Mutating a minibinder against CheW

An arginine sits on a loop of the bacterial chemotaxis protein CheW, beside strands that mix hydrophobic and charged side chains. A helical minibinder of 70 residues is modelled against this surface. All structures and outcomes here are computed predictions, plausible but unverified by experiment.

Target: MTDQTPKEQEAAPAAGMEETAAESVHDRMTEVMGFKLGEEEYAIDIMRIKEITPFFELTPIPRAPSYILGILSLRGNIVPIFDIKKKMGLPLTEITGKTRIIVLKNDDEQVGVLVDAITSAAQIPEKSIEPPPPMIKGLEAEYITGIGQYRGRMMIIMNIDEIIKME

Starting binder: NPELTEEELQEYIDGVFVVLYEEKEEKGEITPKLIEEVKKILELMDPEERKIFLEFFRIRKEIYRRKKAQ

Folding the sequences together gives this model.
């Protein structure tokens, strides 16, 4: 058998009592890492994360945009750290012992985002993810891909590419 | 904070290795420096957070293994 990649057929079969049953049987999952910004819980695609570190004092970058807190050196790589609360217009919070840096991978680049705490690593049924409403907590819809539920908690699933987009 | 066990440390190291090297199909080695860096990070976490990171790595390894099996 040669390595013929199987077809990527994700469709649920149409059931004999058809439309409703087929839809309810389809149970594809999305994997996310949950975190806090202030009082709200957010999430990003686990596969976008390279690593998560505690907060360490950052090296300032002269003349950087205000949403760039500084840089961190990780295994010989220089990683700029975003204050995504500033980027998104959210209230700032204090650095604590729970503050973490999520280092994201984006092709050949690494960027870090500062979060107030890590809350979960979760699998969420895709069918339970709702599209973002036109307005949610003052956030622009471009930053949000959906609204998920995990263990009774609402999670705002972020469009990380828009958040780490340089301007 | 409870002391980090050798088994927990190895599980974290294996997870880091998958993310840094195997998923990217790059050659790499687990060095003493990498082990020390991982230890420092884990020592700053309480047990609840360490469980979250173990789950993160288990999910990542499961996704990676499924991709390799296709």

Mutations are always in the binder. Each design is compared with its parent, the best design so far, and its mutations carry forward only if it improves on that parent.

Binder E55, on helix 3, rests against CheW A121. Which direction does predicted binding move with E55F? Sharply downward. The phenylalanine still touches A121, so the contacts do not explain the drop, though a rigid ring may be hard to accommodate here.

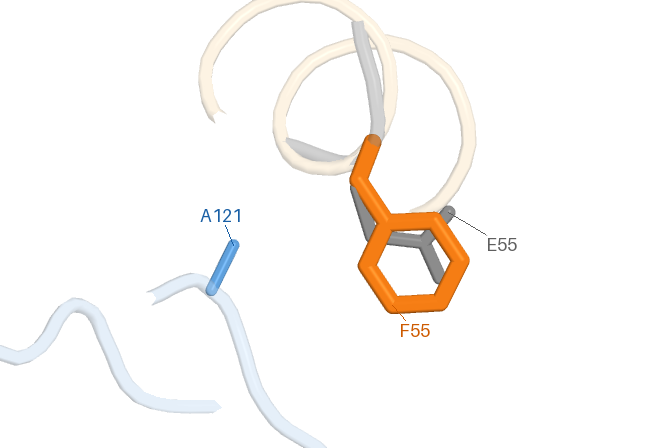
E55F beside CheW A121, with the old side chain gray, the new one orange and target residues blue. Here and below, any dashes link polar atoms that lie close in one sampled model; only those that persist from model to model count as bonds in the text.

Binder E37 on helix 2 and E49 on helix 3 form salt bridges with CheW R75 and R100, respectively. With E37K and E49Q, is the binder expected to hold on as well as before? No, far less well. The model cannot place it reliably. Removing both charge pairs is the likely cause, but neither mutation can be blamed alone.

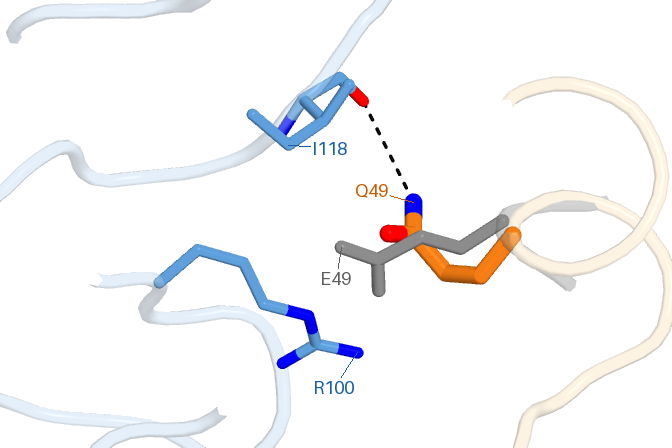
E49Q with CheW R100 and I118.

Binder I59, on helix 3, touches CheW E31, I46 and A121. Is the modelled interaction likely to be reinforced by I59N? No, likely undermined. Asparagine hydrogen-bonds to E31 but leaves the other two, while binder I52 gains CheW M33 and binder L20 loses CheW R75. The polar bond seems a poor trade for hydrophobic contact.

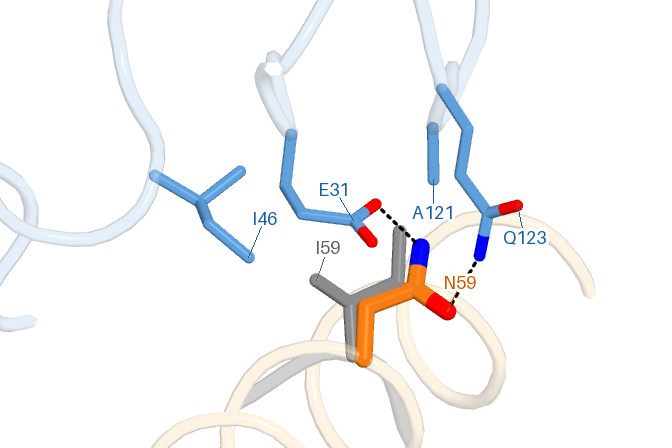
I59N with CheW E31, I46, A121 and Q123, the old binder overlaid on the new pose.

Binder F53, also on helix 3, lies against CheW I52 and I118. True or false: F53L changes predicted binding very little. False; it improves, and this design becomes the parent. Leucine keeps only CheW I52, but binder E49 now meets CheW I118 and binder M45 reaches CheW T53 and P54, although binder L20 leaves CheW R75. The smaller side chain may let its neighbours settle closer.

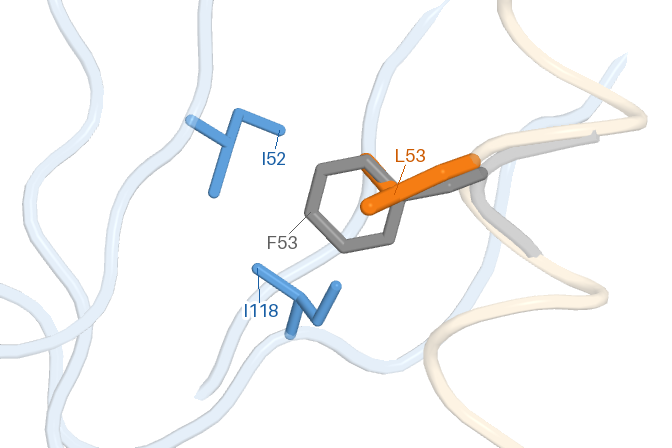
F53L with CheW I52 and I118.

Binder I41 on helix 2 touches CheW P54, and M45 in the following loop covers CheW I52, T53 and P54. Which way does computed binding move with I41F and M45Q? Downward. The ring meets T53 and P54 and the glutamine hydrogen-bonds to CheW R100, but the binder shifts, and its L44 loses CheW P54 and F56. Added bulk, the missing methionine or both could be responsible.

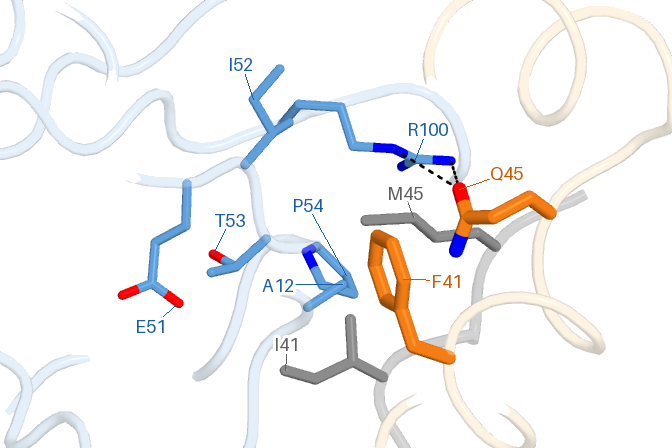
I41F and M45Q with CheW I52, T53, P54 and R100.

M45E changes that same methionine alone, putting an acid near CheW I52, T53 and P54. Is this variant predicted to hold on as well as the parent? No, less well. Glutamate only grazes CheW R100, and binder L44 and I59 lose CheW F56 and Q123, respectively. This patch appears to prefer a hydrophobic partner despite the nearby positive charge.

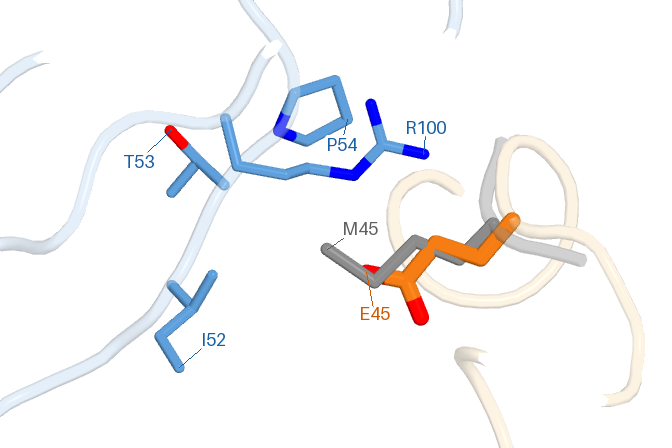
M45E with CheW I52, T53, P54 and R100.

E55M replaces the glutamate beside CheW A121 with a flexible, uncharged chain. Is the computed interaction likely to be reinforced? No, likely left as is, and the parent stays. Methionine keeps the A121 contact, suggesting that the negative charge is dispensable here.

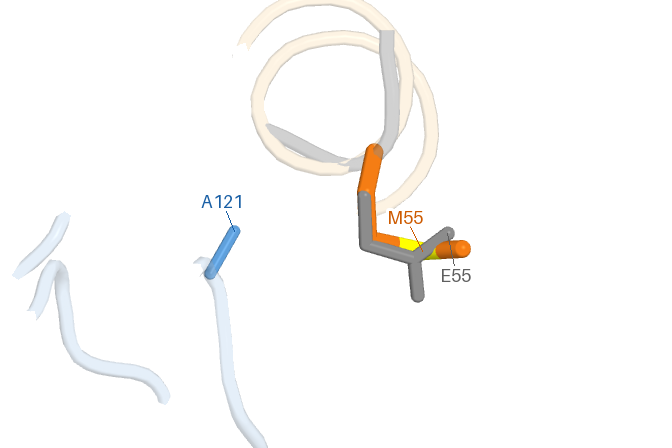
E55M next to CheW A121.

Binder E23, on helix 1, just brushes CheW M47. True or false: E23A changes modelled binding very little. True, so it is not kept. Alanine skims CheW K50, while binder E25 gains a salt bridge to K50 and a hydrogen bond to CheW Q110. These bring no net benefit, and position 23 seems peripheral.

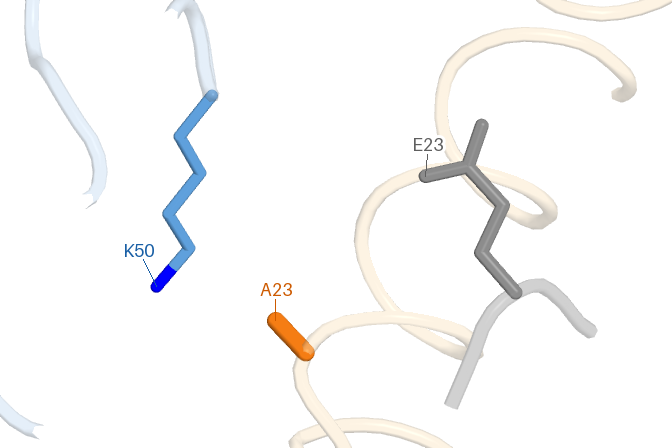
E23A with CheW K50, the old binder overlaid on the new pose.

The binder's own F56, on helix 3, nestles among CheW M33, I46 and I49. Where does predicted binding go with F56E? Steeply downward. No dependable bound arrangement emerges. Burying a charge among hydrophobic side chains means stripping away its water without supplying a partner, which probably adds to the cost of losing the ring.

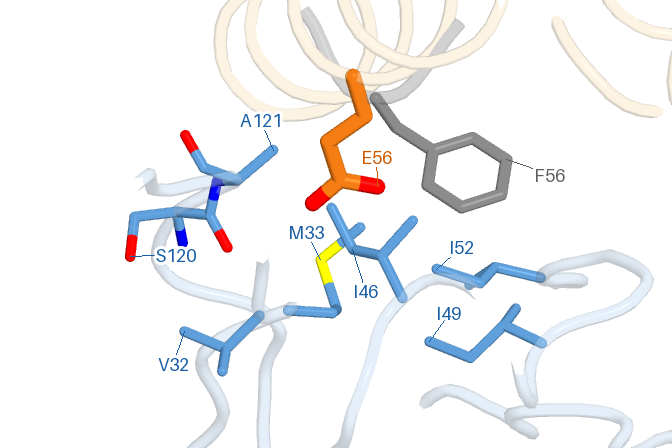
F56E overlaid on the parent's pose, with CheW M33, I46 and I49.

Binder E49 pairs with CheW R100 and leans on CheW I118. Is the E49K variant expected to grip as well as before? No, much less well. The binder adopts a different pose, with the lysine forming a salt bridge to CheW E57 and touching CheW T59. Repulsion from R100 probably disfavors the original arrangement.

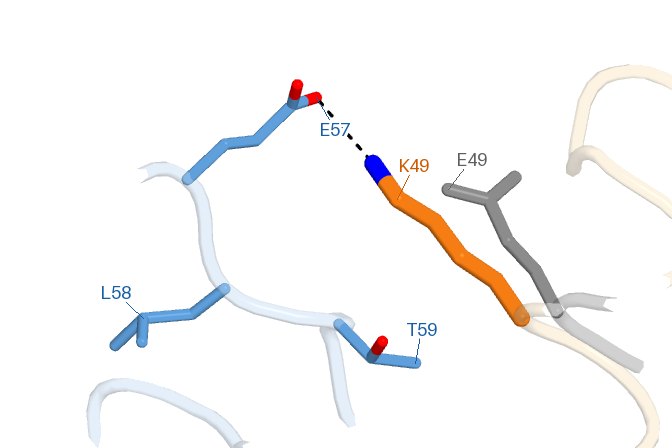
E49K with CheW E57, L58 and T59, the old binder overlaid on the new pose.

In this parent, binder I59 contacts CheW E31, I46, A121 and Q123. Is I59V likely to reinforce the modelled interaction? No, it likely undermines it. Valine retains only E31 and I46. Since it is hydrophobic too, but one carbon smaller, reach seems to matter here as well as chemistry.

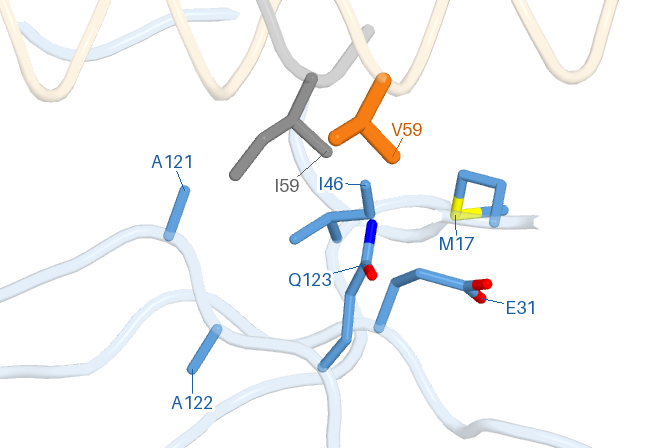
I59V with CheW E31, I46, A121 and Q123.

Binder V38, on helix 2, makes no consistent contact with CheW. True or false: V38S leaves predicted binding almost unchanged. False; it improves, and S38 joins L53 in the parent. Serine hydrogen-bonds to CheW R75, and binder Y12 gains a hydrogen bond to CheW E51, though binder I59 loses CheW Q123. The small hydroxyl plausibly gives the arginine a partner that valine cannot.

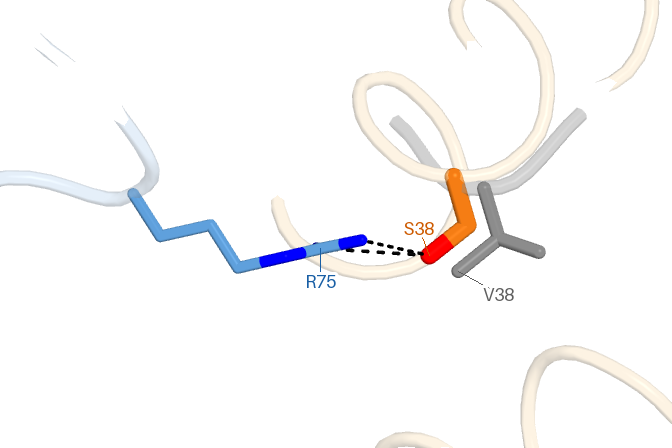
V38S beside CheW R75.

Binder L20 on helix 1 only grazes CheW R75, while binder F56 sits among CheW M33, I46 and I49. Which direction does computed binding take with L20Y and F56Y? Upward, and both enter the parent. Y20 lies along CheW K50, E51 and R75 and hydrogen-bonds to E51. Y56 keeps the old contacts, adds K50 and hydrogen-bonds to the backbone of I49 and K50. Around R75, binder V16 makes contact, the backbone of binder L34 forms a hydrogen bond, and binder E37 trades its salt bridge for a hydrogen bond to the arginine's backbone. Combining a ring with a hydroxyl may suit both spots, but the two contributions cannot be separated.

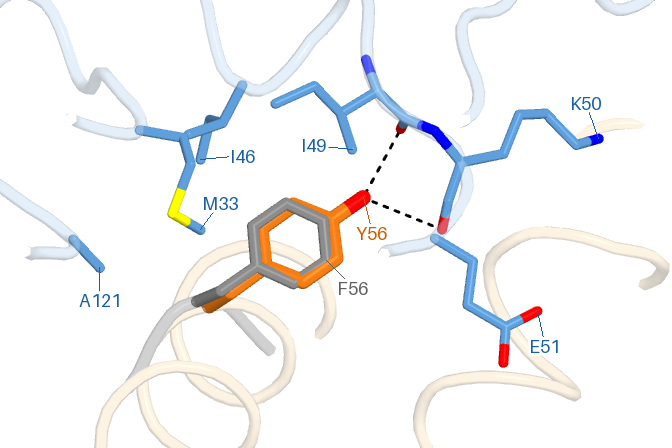
F56Y with CheW M33, I46, I49 and K50.

Binder Y20 now spans CheW K50, E51 and R75, and binder S38 bonds to that arginine. With Y20A and S38L, is the binder predicted to hold on as well? No, far less well. Neither new side chain keeps a lasting contact. The binder shifts, and its Y12, V16 and V19 lose their partners. New salt bridges from binder E23 and E25 to K50, and contact between binder I59 and CheW A121, do not compensate. Together the mutations probably dismantle the network around R75.

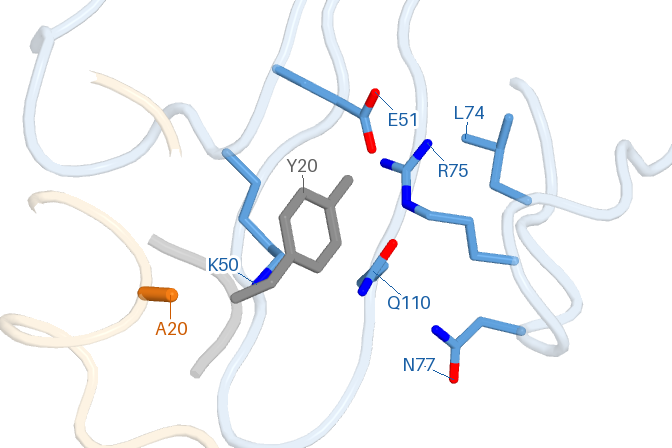
Y20A with CheW K50, E51 and R75.

Binder Y56 occupies the patch around CheW M33, I46 and I49. One turn along, R60 touches CheW I46 and M47 and hydrogen-bonds to the backbone of I46 and I49. Are Y56Q and R60F likely to reinforce the predicted interaction? No, they likely undermine it severely. The binder's placement becomes uncertain, perhaps because glutamine lacks the ring's broad surface and phenylalanine lacks arginine's hydrogen-bond donors.

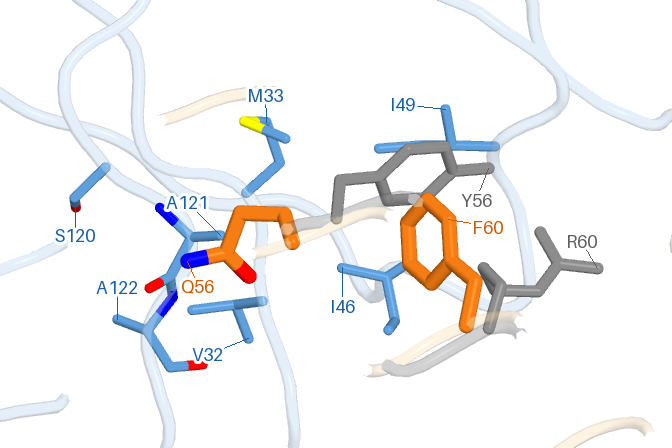
Y56Q and R60F overlaid on the parent's pose, with CheW M33, I46 and I49.

Binder L44, on helix 2, rests on CheW P54 and F56. True or false: L44Y changes computed binding very little. True, and leucine stays. Tyrosine keeps both contacts and its backbone hydrogen-bonds to CheW R100, while binder R60 comes near the likewise positive CheW K105. The position seems to tolerate a ring without profiting from it.

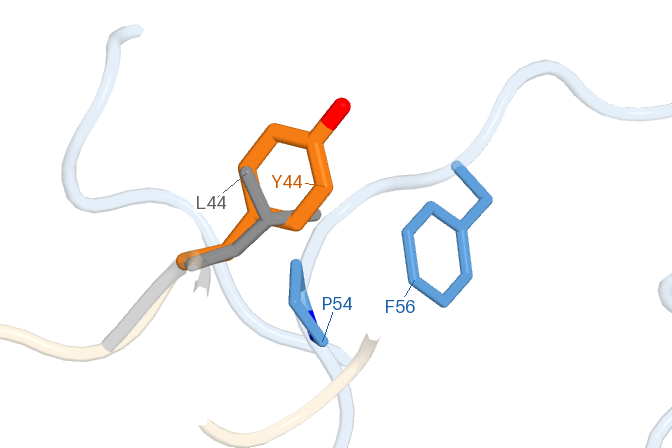
L44Y with CheW P54 and F56.

Binder E55 still touches CheW A121. Which way does predicted binding move with E55L? Nowhere; it stays about flat, and the mutation is dropped. Leucine keeps A121, while binder Y56 no longer presses against CheW K50. Like methionine, leucine seems to fit where phenylalanine does not, though each is tried in a different parent.

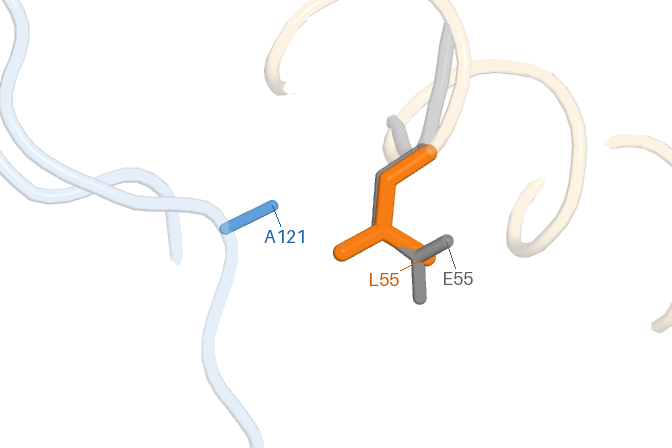
E55L next to CheW A121.

The best design overall carries L20Y, V38S, F53L and F56Y. It is predicted to bind far better than the starting binder, with a confidently modelled interface.

Final binder: NPELTEEELQEYIDGVFVVYYEEKEEKGEITPKLIEESKKILELMDPEERKILLEYFRIRKEIYRRKKAQ

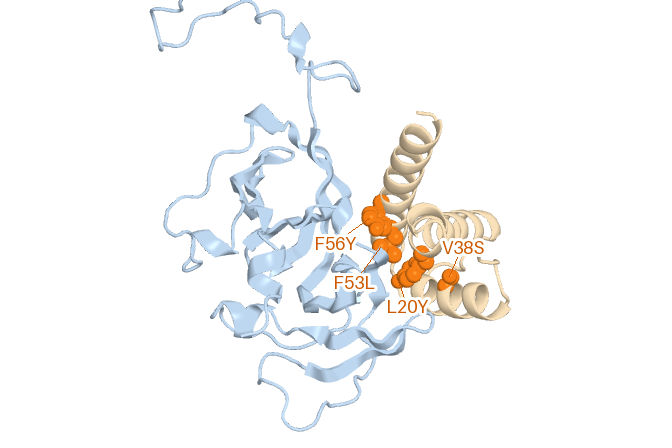
The final complex, with CheW pale blue, the binder pale orange and side chains that differ from the start as orange spheres.

The predictions favor a hydrophobic face on binder helix 3: leucine over phenylalanine at 53, isoleucine at 59, and an aromatic ring at 56 against CheW M33, I46 and I49. Flanking it, they favor an acid at 49 for CheW R100 and probably arginine at 60 for the target's backbone. Methionine suits position 45, over CheW T53 and P54. Around CheW R75 they favor serine at 38 and tyrosine at 20, the latter's gain seen only together with tyrosine at 56.

Binder positions 23, 44 and 55 accept some changes without predicted benefit. The changes to avoid are an acid at 45 or 56, a positive charge at 49, a shorter or polar side chain at 59, phenylalanine at 55, and the joint loss of the hydrogen-bonding side chains at 20 and 38.